Client: The target is FK506-binding protein 1 from Saccharomyces cerevisiae: SEVIEGNVKIDRISPGDGATFPKTGDLVTIHYTGTLENGQKFDSSVDRGSPFQCNIGVGQVIKGWDVGIPKLSVGEKARLTIPGPYAYGPRGFPGLIPPNSTLVFDVELLKVN

The starting antibody Fv, numbered sequentially along each chain, is: VH: QVQLQESGPGLVKPSETLSLTCTVSGFTSDIYLSHWVRQAPGKGLEWLGVINFKGDTHYNTPFTSRLTISVDTSKNQFSLKLSSVTAADTAVYYCARETPILSPHWGQGTLVTVSS VL: EIVLTQSPDFQSVTPKEKVTITCRASQSVEIWLHWYQQKPDQSPKLLIKHADTRASGIPSRFSGSGSGTDFTLTINSLEAEDAATYYCQQDYSIALTFGQGTKLEIK

In silico complex, binder last:
Amino acid sequence: SEVIEGNVKIDRISPGDGATFPKTGDLVTIHYTGTLENGQKFDSSVDRGSPFQCNIGVGQVIKGWDVGIPKLSVGEKARLTIPGPYAYGPRGFPGLIPPNSTLVFDVELLKVN
Amino acid sequence: QVQLQESGPGLVKPSETLSLTCTVSGFTSDIYLSHWVRQAPGKGLEWLGVINFKGDTHYNTPFTSRLTISVDTSKNQFSLKLSSVTAADTAVYYCARETPILSPHWGQGTLVTVSS
Amino acid sequence: EIVLTQSPDFQSVTPKEKVTITCRASQSVEIWLHWYQQKPDQSPKLLIKHADTRASGIPSRFSGSGSGTDFTLTINSLEAEDAATYYCQQDYSIALTFGQGTKLEIK
Repeated sequence: SEVIEGNVKIDRISPGDGATFPKTGDLVTIHYTGTLENGQKFDSSVDRGSPFQCNIGVGQVIKGWDVGIPKLSVGEKARLTIPGPYAYGPRGFPGLIPPNSTLVFDVELLKVN
Repeated sequence: QVQLQESGPGLVKPSETLSLTCTVSGFTSDIYLSHWVRQAPGKGLEWLGVINFKGDTHYNTPFTSRLTISVDTSKNQFSLKLSSVTAADTAVYYCARETPILSPHWGQGTLVTVSS
Repeated sequence: EIVLTQSPDFQSVTPKEKVTITCRASQSVEIWLHWYQQKPDQSPKLLIKHADTRASGIPSRFSGSGSGTDFTLTINSLEAEDAATYYCQQDYSIALTFGQGTKLEIK
């Protein structure tokens, strides 16, 4: 396992191209499935059948994605384990994600720009 | 592209109920938090409350007796009702929405004036 | 309630000068502090997320720093278009709060 800023853990599942890494502000296209530590799914682009897009490194998404996704290359599948301070912190996401929850995301980086 | 647009009457008489609707377009998640924030003329921003996708609410303390926030999932809308208004409730009202992944998106705001 | 206190309330500044605005929280909000810019007759616009992350499209002259209770927004080499009111905002708790605002004007 690789541990980065915020104690975000990256477990690489399937390699990408090893060359194309997102830069700050890049538009990324991602499939993800998010679960709580107990395995309960809270969100999935795979279940919706439609990839998710955002600009990375610019606060559009949770901090754990902003620091973790740029470590992946196009085509890579990885698991990001994101502690509460880099997810939703003490507030949580009321009704779904408890305070101080660690989140687990299975992600696939499909495209950069 | 997610877009939020506030709508409702721009003028409300004192003692009546202020009613606004926020319409959300380009939004694909069933999981969200929806906020109302206001700004009186020349004043700062004031959070009013939030409703989650299940309909659970949390209101800022001064408003608990007058404020109702509701959600209509079939129309992709959420609404604000503030009862017993006075001139102090004159403000630009903003709606905002966030998901587990996305930071909040804000509407453009709508001015509501409370006057006879 | 988490109270955010900004300093100064108002500042008249010369173009190309460095401007520093502070935000002090009544309790730790860790990194859950954000900065907004609001120009006259416009909606607030996100500048800085999570204390130090510049939002998309924000010029590099804007930067943020701090954690816990003390936060700073810096405008390095002010431009005329930066005349606006600046707000800090926390979402550490479910009840959001904003600082009272800092109005910058150009001399």

What does the site look like?

Consultant: Target Y32, F52, W65 and F105 line an aromatic pocket, with D43 nearby, and heavy-chain CDR-H3 reaches inside. Both antibody chains meet the target loop from Y86 to L96, and light-chain CDR-L2 lies against target V58 and K63. All structures and outcomes here are computed predictions, untested by experiment.

Client: Heavy-chain P100 touches target F42 and F93, while heavy-chain I101 sits in the pocket and reaches target V61. Both backbones hydrogen-bond to target Y88. What does P100V+I101M do?

Consultant: It is predicted to improve binding and becomes the best design so far. Valine keeps proline's contacts and adds packing against target D43 and Y88. Methionine retains the pocket aromatics but loses target V61 and the Y88 hydrogen bond. The loop may fit better without proline's rigid ring and with a flexible pocket residue, though neither mutation can be credited alone.

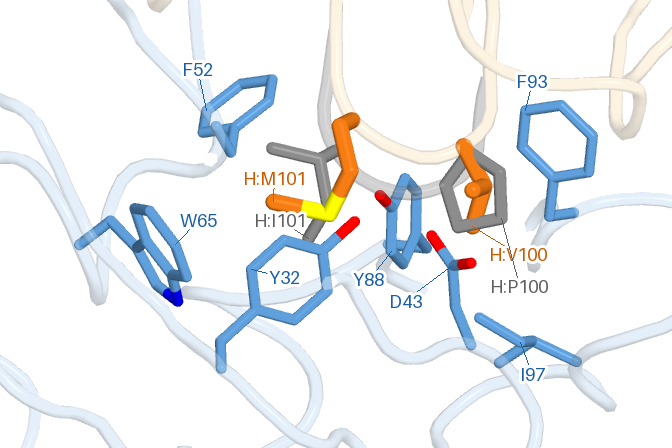
Heavy-chain P100V+I101M, with old side chains gray and new ones orange, beside target residues including Y32, D43, W65 and Y88 in blue. In every panel, a dashed line is a polar contact in that particular model; only those that persist from model to model count as bonds in the text.

Client: Heavy-chain M101 now occupies the pocket, and its neighbor L102 leans on target F52. How about M101Y+L102Q?

Consultant: This variant underperforms in silico. Glutamine still touches target F52. Tyrosine keeps the pocket contacts, reaches target F42 and hydrogen-bonds to D43, while heavy-chain V100 loses both those partners. The larger ring may crowd its neighbor, although glutamine could also contribute.

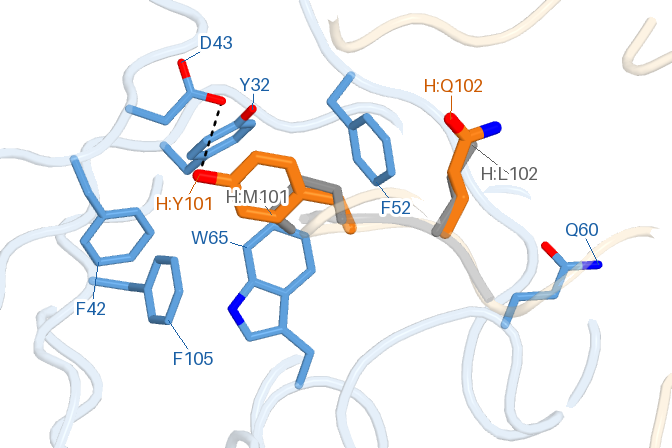
Heavy-chain M101Y+L102Q with target residues including F42, D43, F52 and W65.

Client: And heavy-chain M101K + light-chain E30V? The methionine lies among the pocket aromatics, and the glutamate only grazes target P90.

Consultant: Affinity is expected to fall sharply. Lysine hydrogen-bonds to target Y32 and forms a salt bridge with D43, but loses W65 and F105 and approaches positively charged R48. Valine makes no lasting contact. Putting a charge in a hydrophobic pocket probably costs more than the new bonds repay, though this pair does not isolate that effect.

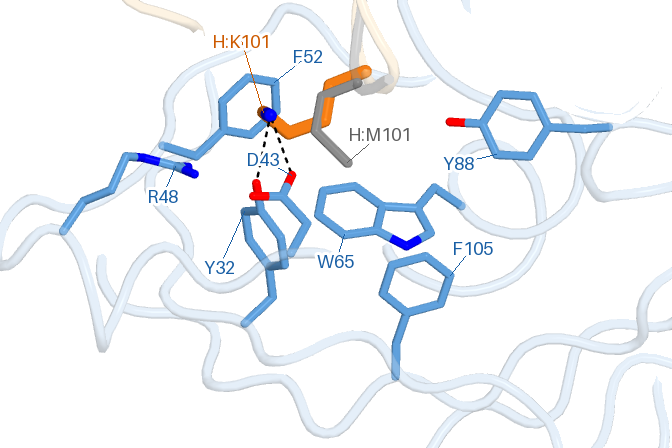
Heavy-chain M101K with target residues including Y32, D43, R48 and W65.

Client: Light-chain R54 brushes target G57 and V58. What happens with R54L?

Consultant: Predicted binding is about the same, so arginine stays. Leucine is just as marginally engaged, suggesting that this side chain contributes little.

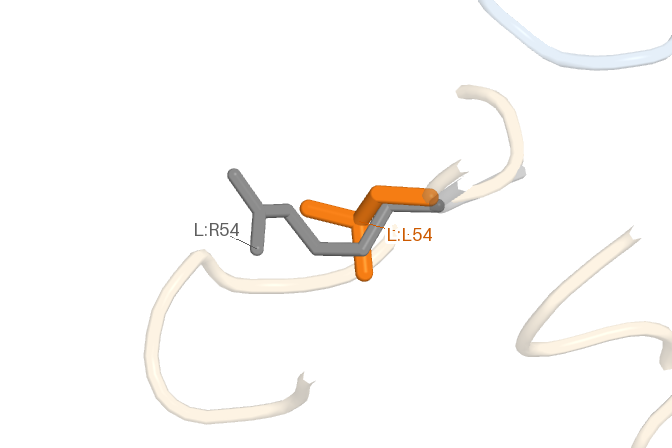
Light-chain R54L, with no target residue near enough to show.

Client: Heavy-chain I31 contacts target D43, F93 and L96, whereas light-chain L96 has no consistent partner. What about heavy-chain I31L + light-chain L96W?

Consultant: The pair outperforms the best design so far in silico, and both mutations carry forward. Leucine keeps target D43 and L96 but loses F93, and tryptophan only skims target R91. These contacts do not explain the gain or show which mutation supplies it.

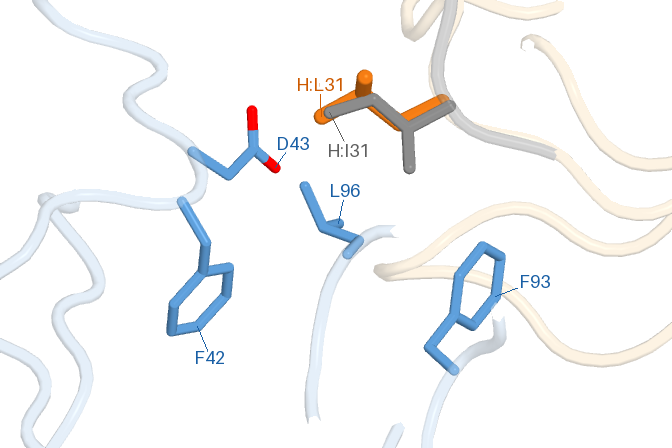
Heavy-chain I31L with target F42, D43, F93 and L96.

Client: Light-chain Y92 rests on target P90 and shares a backbone hydrogen bond with target R91. How does Y92W fare?

Consultant: It comes out level in silico and is not kept. Tryptophan preserves both interactions, as is reasonable when the hydrogen bond needs no particular side chain.

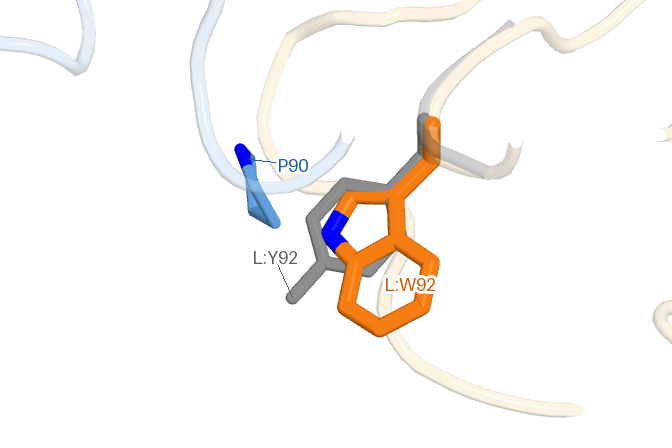
Light-chain Y92W beside target P90.

Client: What about heavy-chain M101L, where methionine meets target Y32, F52, W65 and F105?

Consultant: Expected affinity hardly moves, so methionine remains. Leucine holds those aromatics and adds target I62, while the backbone bond to target Y88 shifts from heavy-chain position 100 to 101. Either aliphatic side chain seems to suit the pocket.

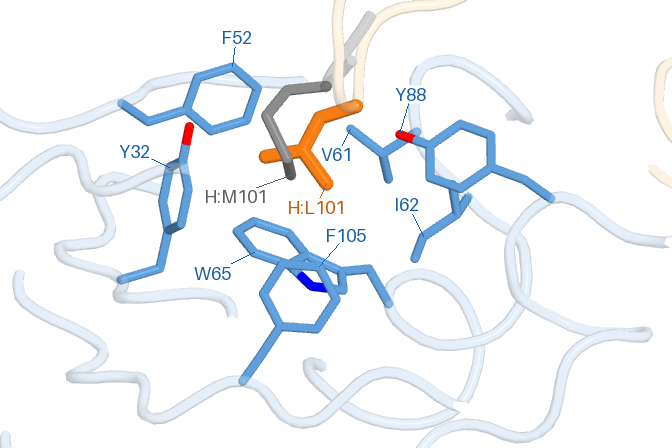
Heavy-chain M101L with target residues including Y32, I62, W65 and Y88.

Client: Heavy-chain T99 has faint contact with target Y88 and F93, and light-chain S56 sits against target V58. What does heavy-chain T99K + light-chain S56L do?

Consultant: It leaves modelled binding essentially unchanged and is set aside. Lysine only grazes target F93, while leucine keeps target V58 and adds N55. That extra contact may be too peripheral to matter.

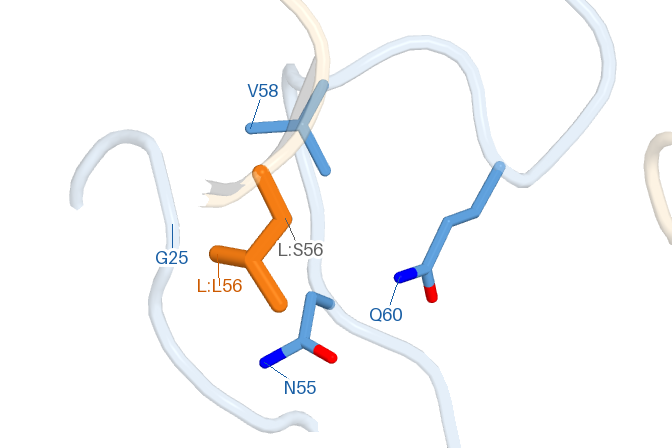
Light-chain S56L with target G25, N55, V58 and Q60.

Client: Consider light-chain R54L+I94V. The arginine skims target G57 and V58, and the isoleucine lies against target P94.

Consultant: The prediction is a tie, and neither is retained. Both replacements preserve those contacts, so the smaller valine apparently suffices beside target P94.

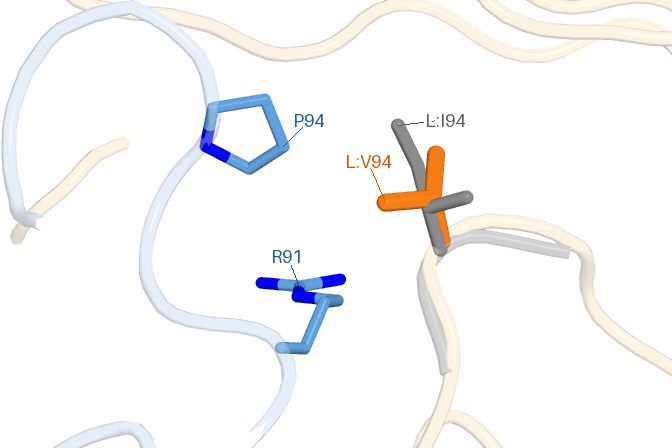
Light-chain I94V with target R91 and P94.

Client: How about light-chain T53L+Y92V? Threonine touches target V58 and hydrogen-bonds to K63, while tyrosine engages target P90 and R91.

Consultant: No real change in affinity is expected, and the best design so far stands. Leucine gives up threonine's interactions for glancing contacts, while valine keeps tyrosine's. The hydrogen bond to target K63 may be dispensable, or offset by new contacts such as heavy-chain T28 bonding to target R48.

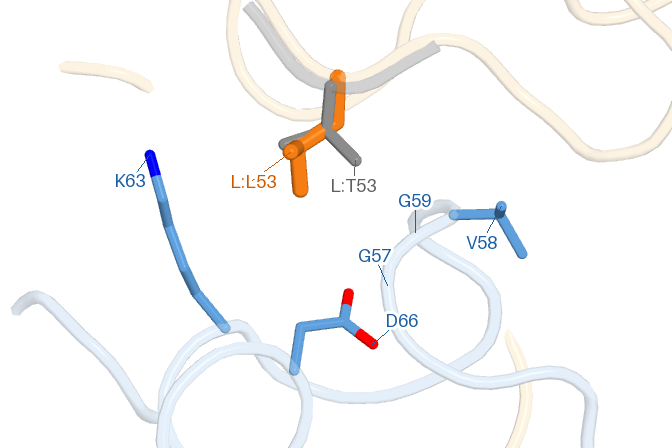
Light-chain T53L with target G57, V58, G59, K63 and D66.

Client: And light-chain R54W+Y92E, replacing the arginine near target G57 and V58 and the tyrosine on target P90?

Consultant: This performs comparably in silico and is not adopted. Tryptophan stays marginal, and glutamate keeps target P90 and the backbone bond to R91. Light-chain D91 gains a salt bridge to target R91 while light-chain I31 loses target K63 and Y86, so small changes may cancel.

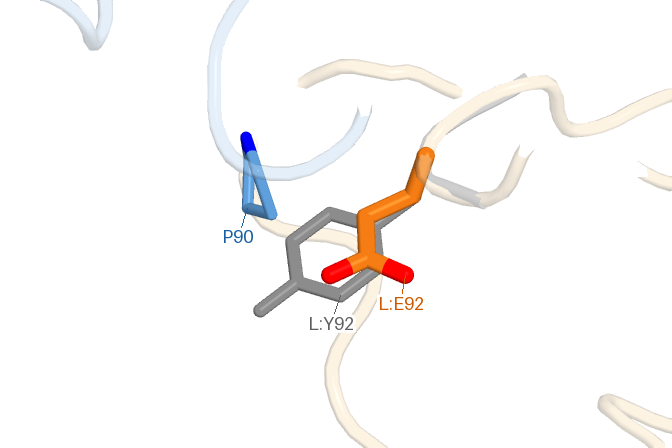
Light-chain Y92E beside target P90.

Client: Heavy-chain L33 lies against target F93 and P94. What about heavy-chain L33H + light-chain R54N, which also replaces that loosely engaged arginine?

Consultant: It is predicted to weaken binding slightly. Histidine keeps the packing and hydrogen-bonds to the target P94 backbone, and asparagine stays peripheral. However, light-chain Y92 loses its backbone bond to target R91. A polar ring may suit this hydrophobic patch less well than leucine.

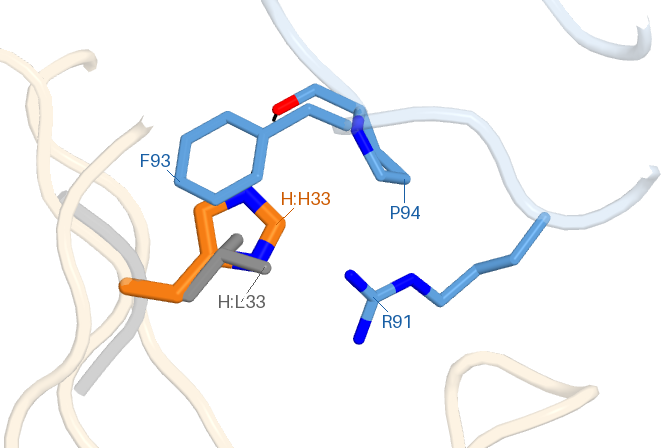
Heavy-chain L33H with target R91, F93 and P94.

Client: Heavy-chain K54 touches target G95 and hydrogen-bonds to its backbone, and heavy-chain L102 contacts target F52. What comes of K54Q+L102Q?

Consultant: Computed binding holds steady, and the pair is not kept. Heavy-chain Q54 loses the hydrogen bond, while Q102 still meets target F52. Both positions appear tolerant, which points toward tyrosine as the likelier problem in heavy-chain M101Y+L102Q.

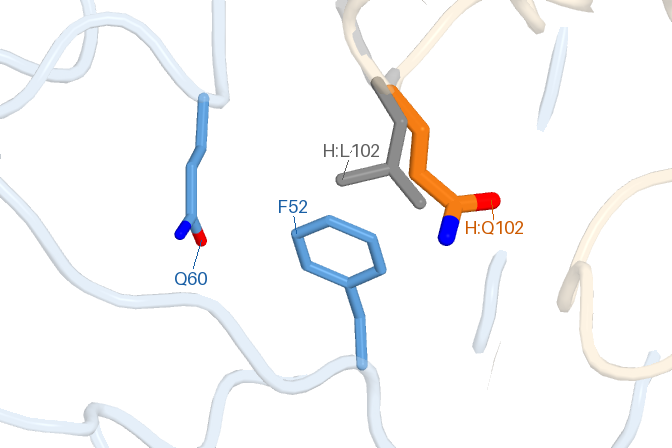
Heavy-chain L102Q with target F52 and Q60.

Client: What about heavy-chain V100W + light-chain R54F? Valine nestles among target F42, D43, Y88, F93 and L96, and arginine brushes target G57 and V58.

Consultant: This is predicted to impair binding severely. Phenylalanine remains at the fringe. Tryptophan reaches target Y32 and F105 and hydrogen-bonds to D43, but heavy-chain M101, L102 and S103 lose packing against target F105, F52 and Q60, respectively. The bulky ring probably unseats the rest of its loop.

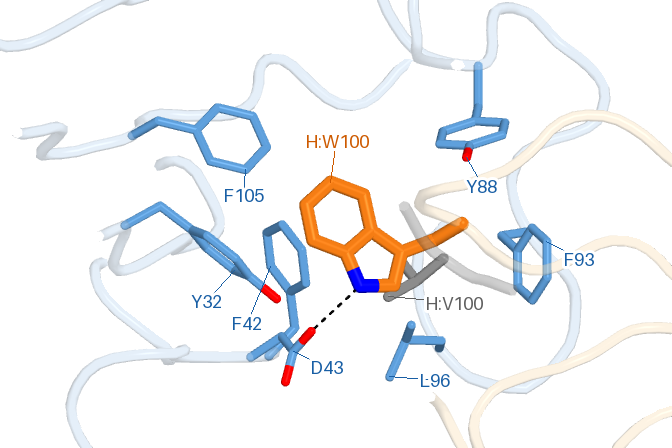
Heavy-chain V100W with target residues including Y32, D43, Y88 and F105.

Client: Heavy-chain F53 covers target G95 and L96, and light-chain A55 scarcely reaches target V58. How does heavy-chain F53L + light-chain A55M do?

Consultant: It underperforms by a wide margin in silico. Leucine keeps only target L96, and neighboring heavy-chain K54 also loses its hold on target G95. Methionine presses against target G59 and Q60. Lost aromatic coverage, added bulk in place of alanine, or both could be responsible.

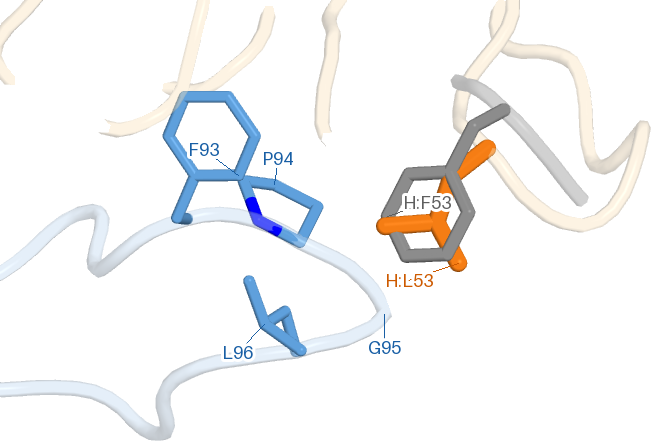
Heavy-chain F53L with target F93, P94, G95 and L96.

Client: Light-chain W32 spans target A87, Y88 and G89. What does W32M do?

Consultant: It is expected to enhance affinity slightly and joins the best design so far. Methionine touches only target Y88, while light-chain E30 gains target P85 and light-chain D52 nears the like-charged target E5. A slimmer side chain may let the loop settle, but the contacts offer no clear explanation.

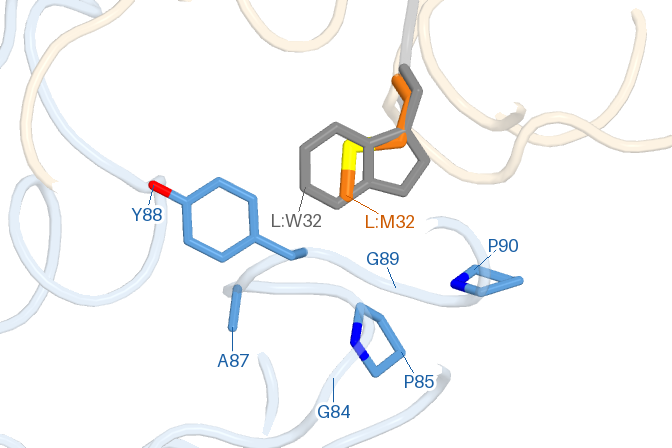
Light-chain W32M with target residues including P85, A87, Y88 and G89.

Client: And light-chain R54Q, where arginine still just reaches target G57 and V58?

Consultant: It makes no appreciable difference to predicted binding, so arginine stays. Glutamine has the same faint contacts, consistent with a position at the edge of the interface.

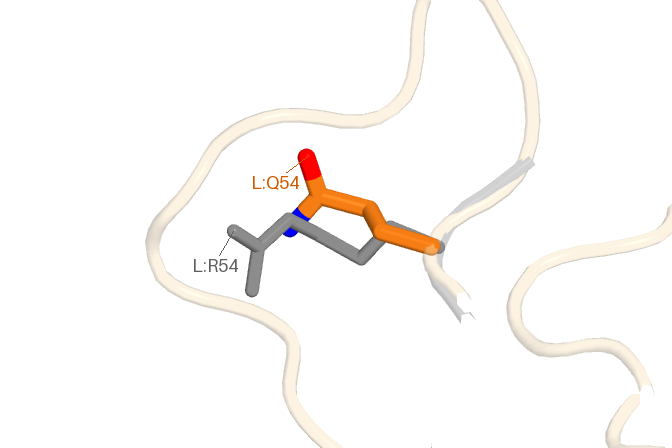
Light-chain R54Q, with no target residue near enough to show.

Client: Which design comes out best overall?

Consultant: The one carrying heavy-chain I31L+P100V+I101M and light-chain W32M+L96W. It far outperforms the start in silico, and its interface is modelled with confidence: VH: QVQLQESGPGLVKPSETLSLTCTVSGFTSDLYLSHWVRQAPGKGLEWLGVINFKGDTHYNTPFTSRLTISVDTSKNQFSLKLSSVTAADTAVYYCARETVMLSPHWGQGTLVTVSS VL: EIVLTQSPDFQSVTPKEKVTITCRASQSVEIMLHWYQQKPDQSPKLLIKHADTRASGIPSRFSGSGSGTDFTLTINSLEAEDAATYYCQQDYSIAWTFGQGTKLEIK

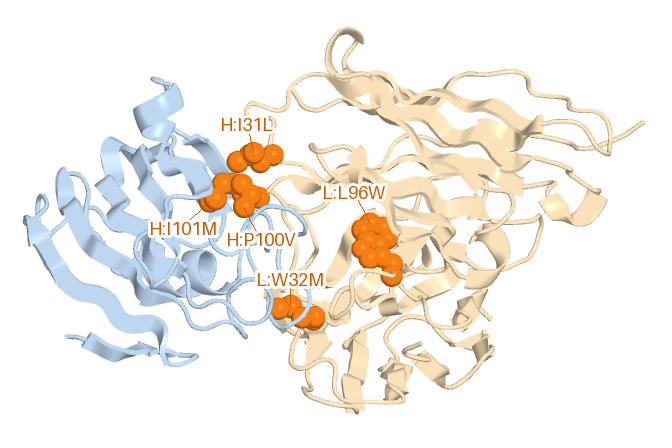
The final complex, with the target pale blue, the antibody pale orange and side chains that differ from the start as orange spheres.

Client: What does this target want from a binder?

Consultant: The predictions favor a hydrophobic CDR-H3 tip of moderate size: valine at heavy-chain 100, methionine or leucine at 101 in the aromatic pocket, and a backbone hydrogen bond to target Y88. They also favor hydrophobic cover over target F93 to L96, supplied by heavy-chain L31, L33 and F53, and slightly prefer methionine to tryptophan at light-chain 32. Heavy-chain L31 and light-chain W96 are supported only as a pair, as are heavy-chain V100 and M101. Heavy-chain E98 pairs with target R91, heavy-chain S103 bonds to target G59 and Q60, and light-chain D52 pairs with target K63, though no variant replaces them.

Light-chain 54 and 92 accept varied side chains with no predicted gain. Judging from paired mutations, the predictions disfavor lysine or tyrosine at heavy-chain 101, tryptophan at heavy-chain 100, the combination heavy-chain F53L + light-chain A55M and, mildly, histidine at heavy-chain 33. Several of those add hydrogen bonds and still lose ground in silico, so a well-fitting nonpolar side chain appears to be worth more here than an extra polar contact.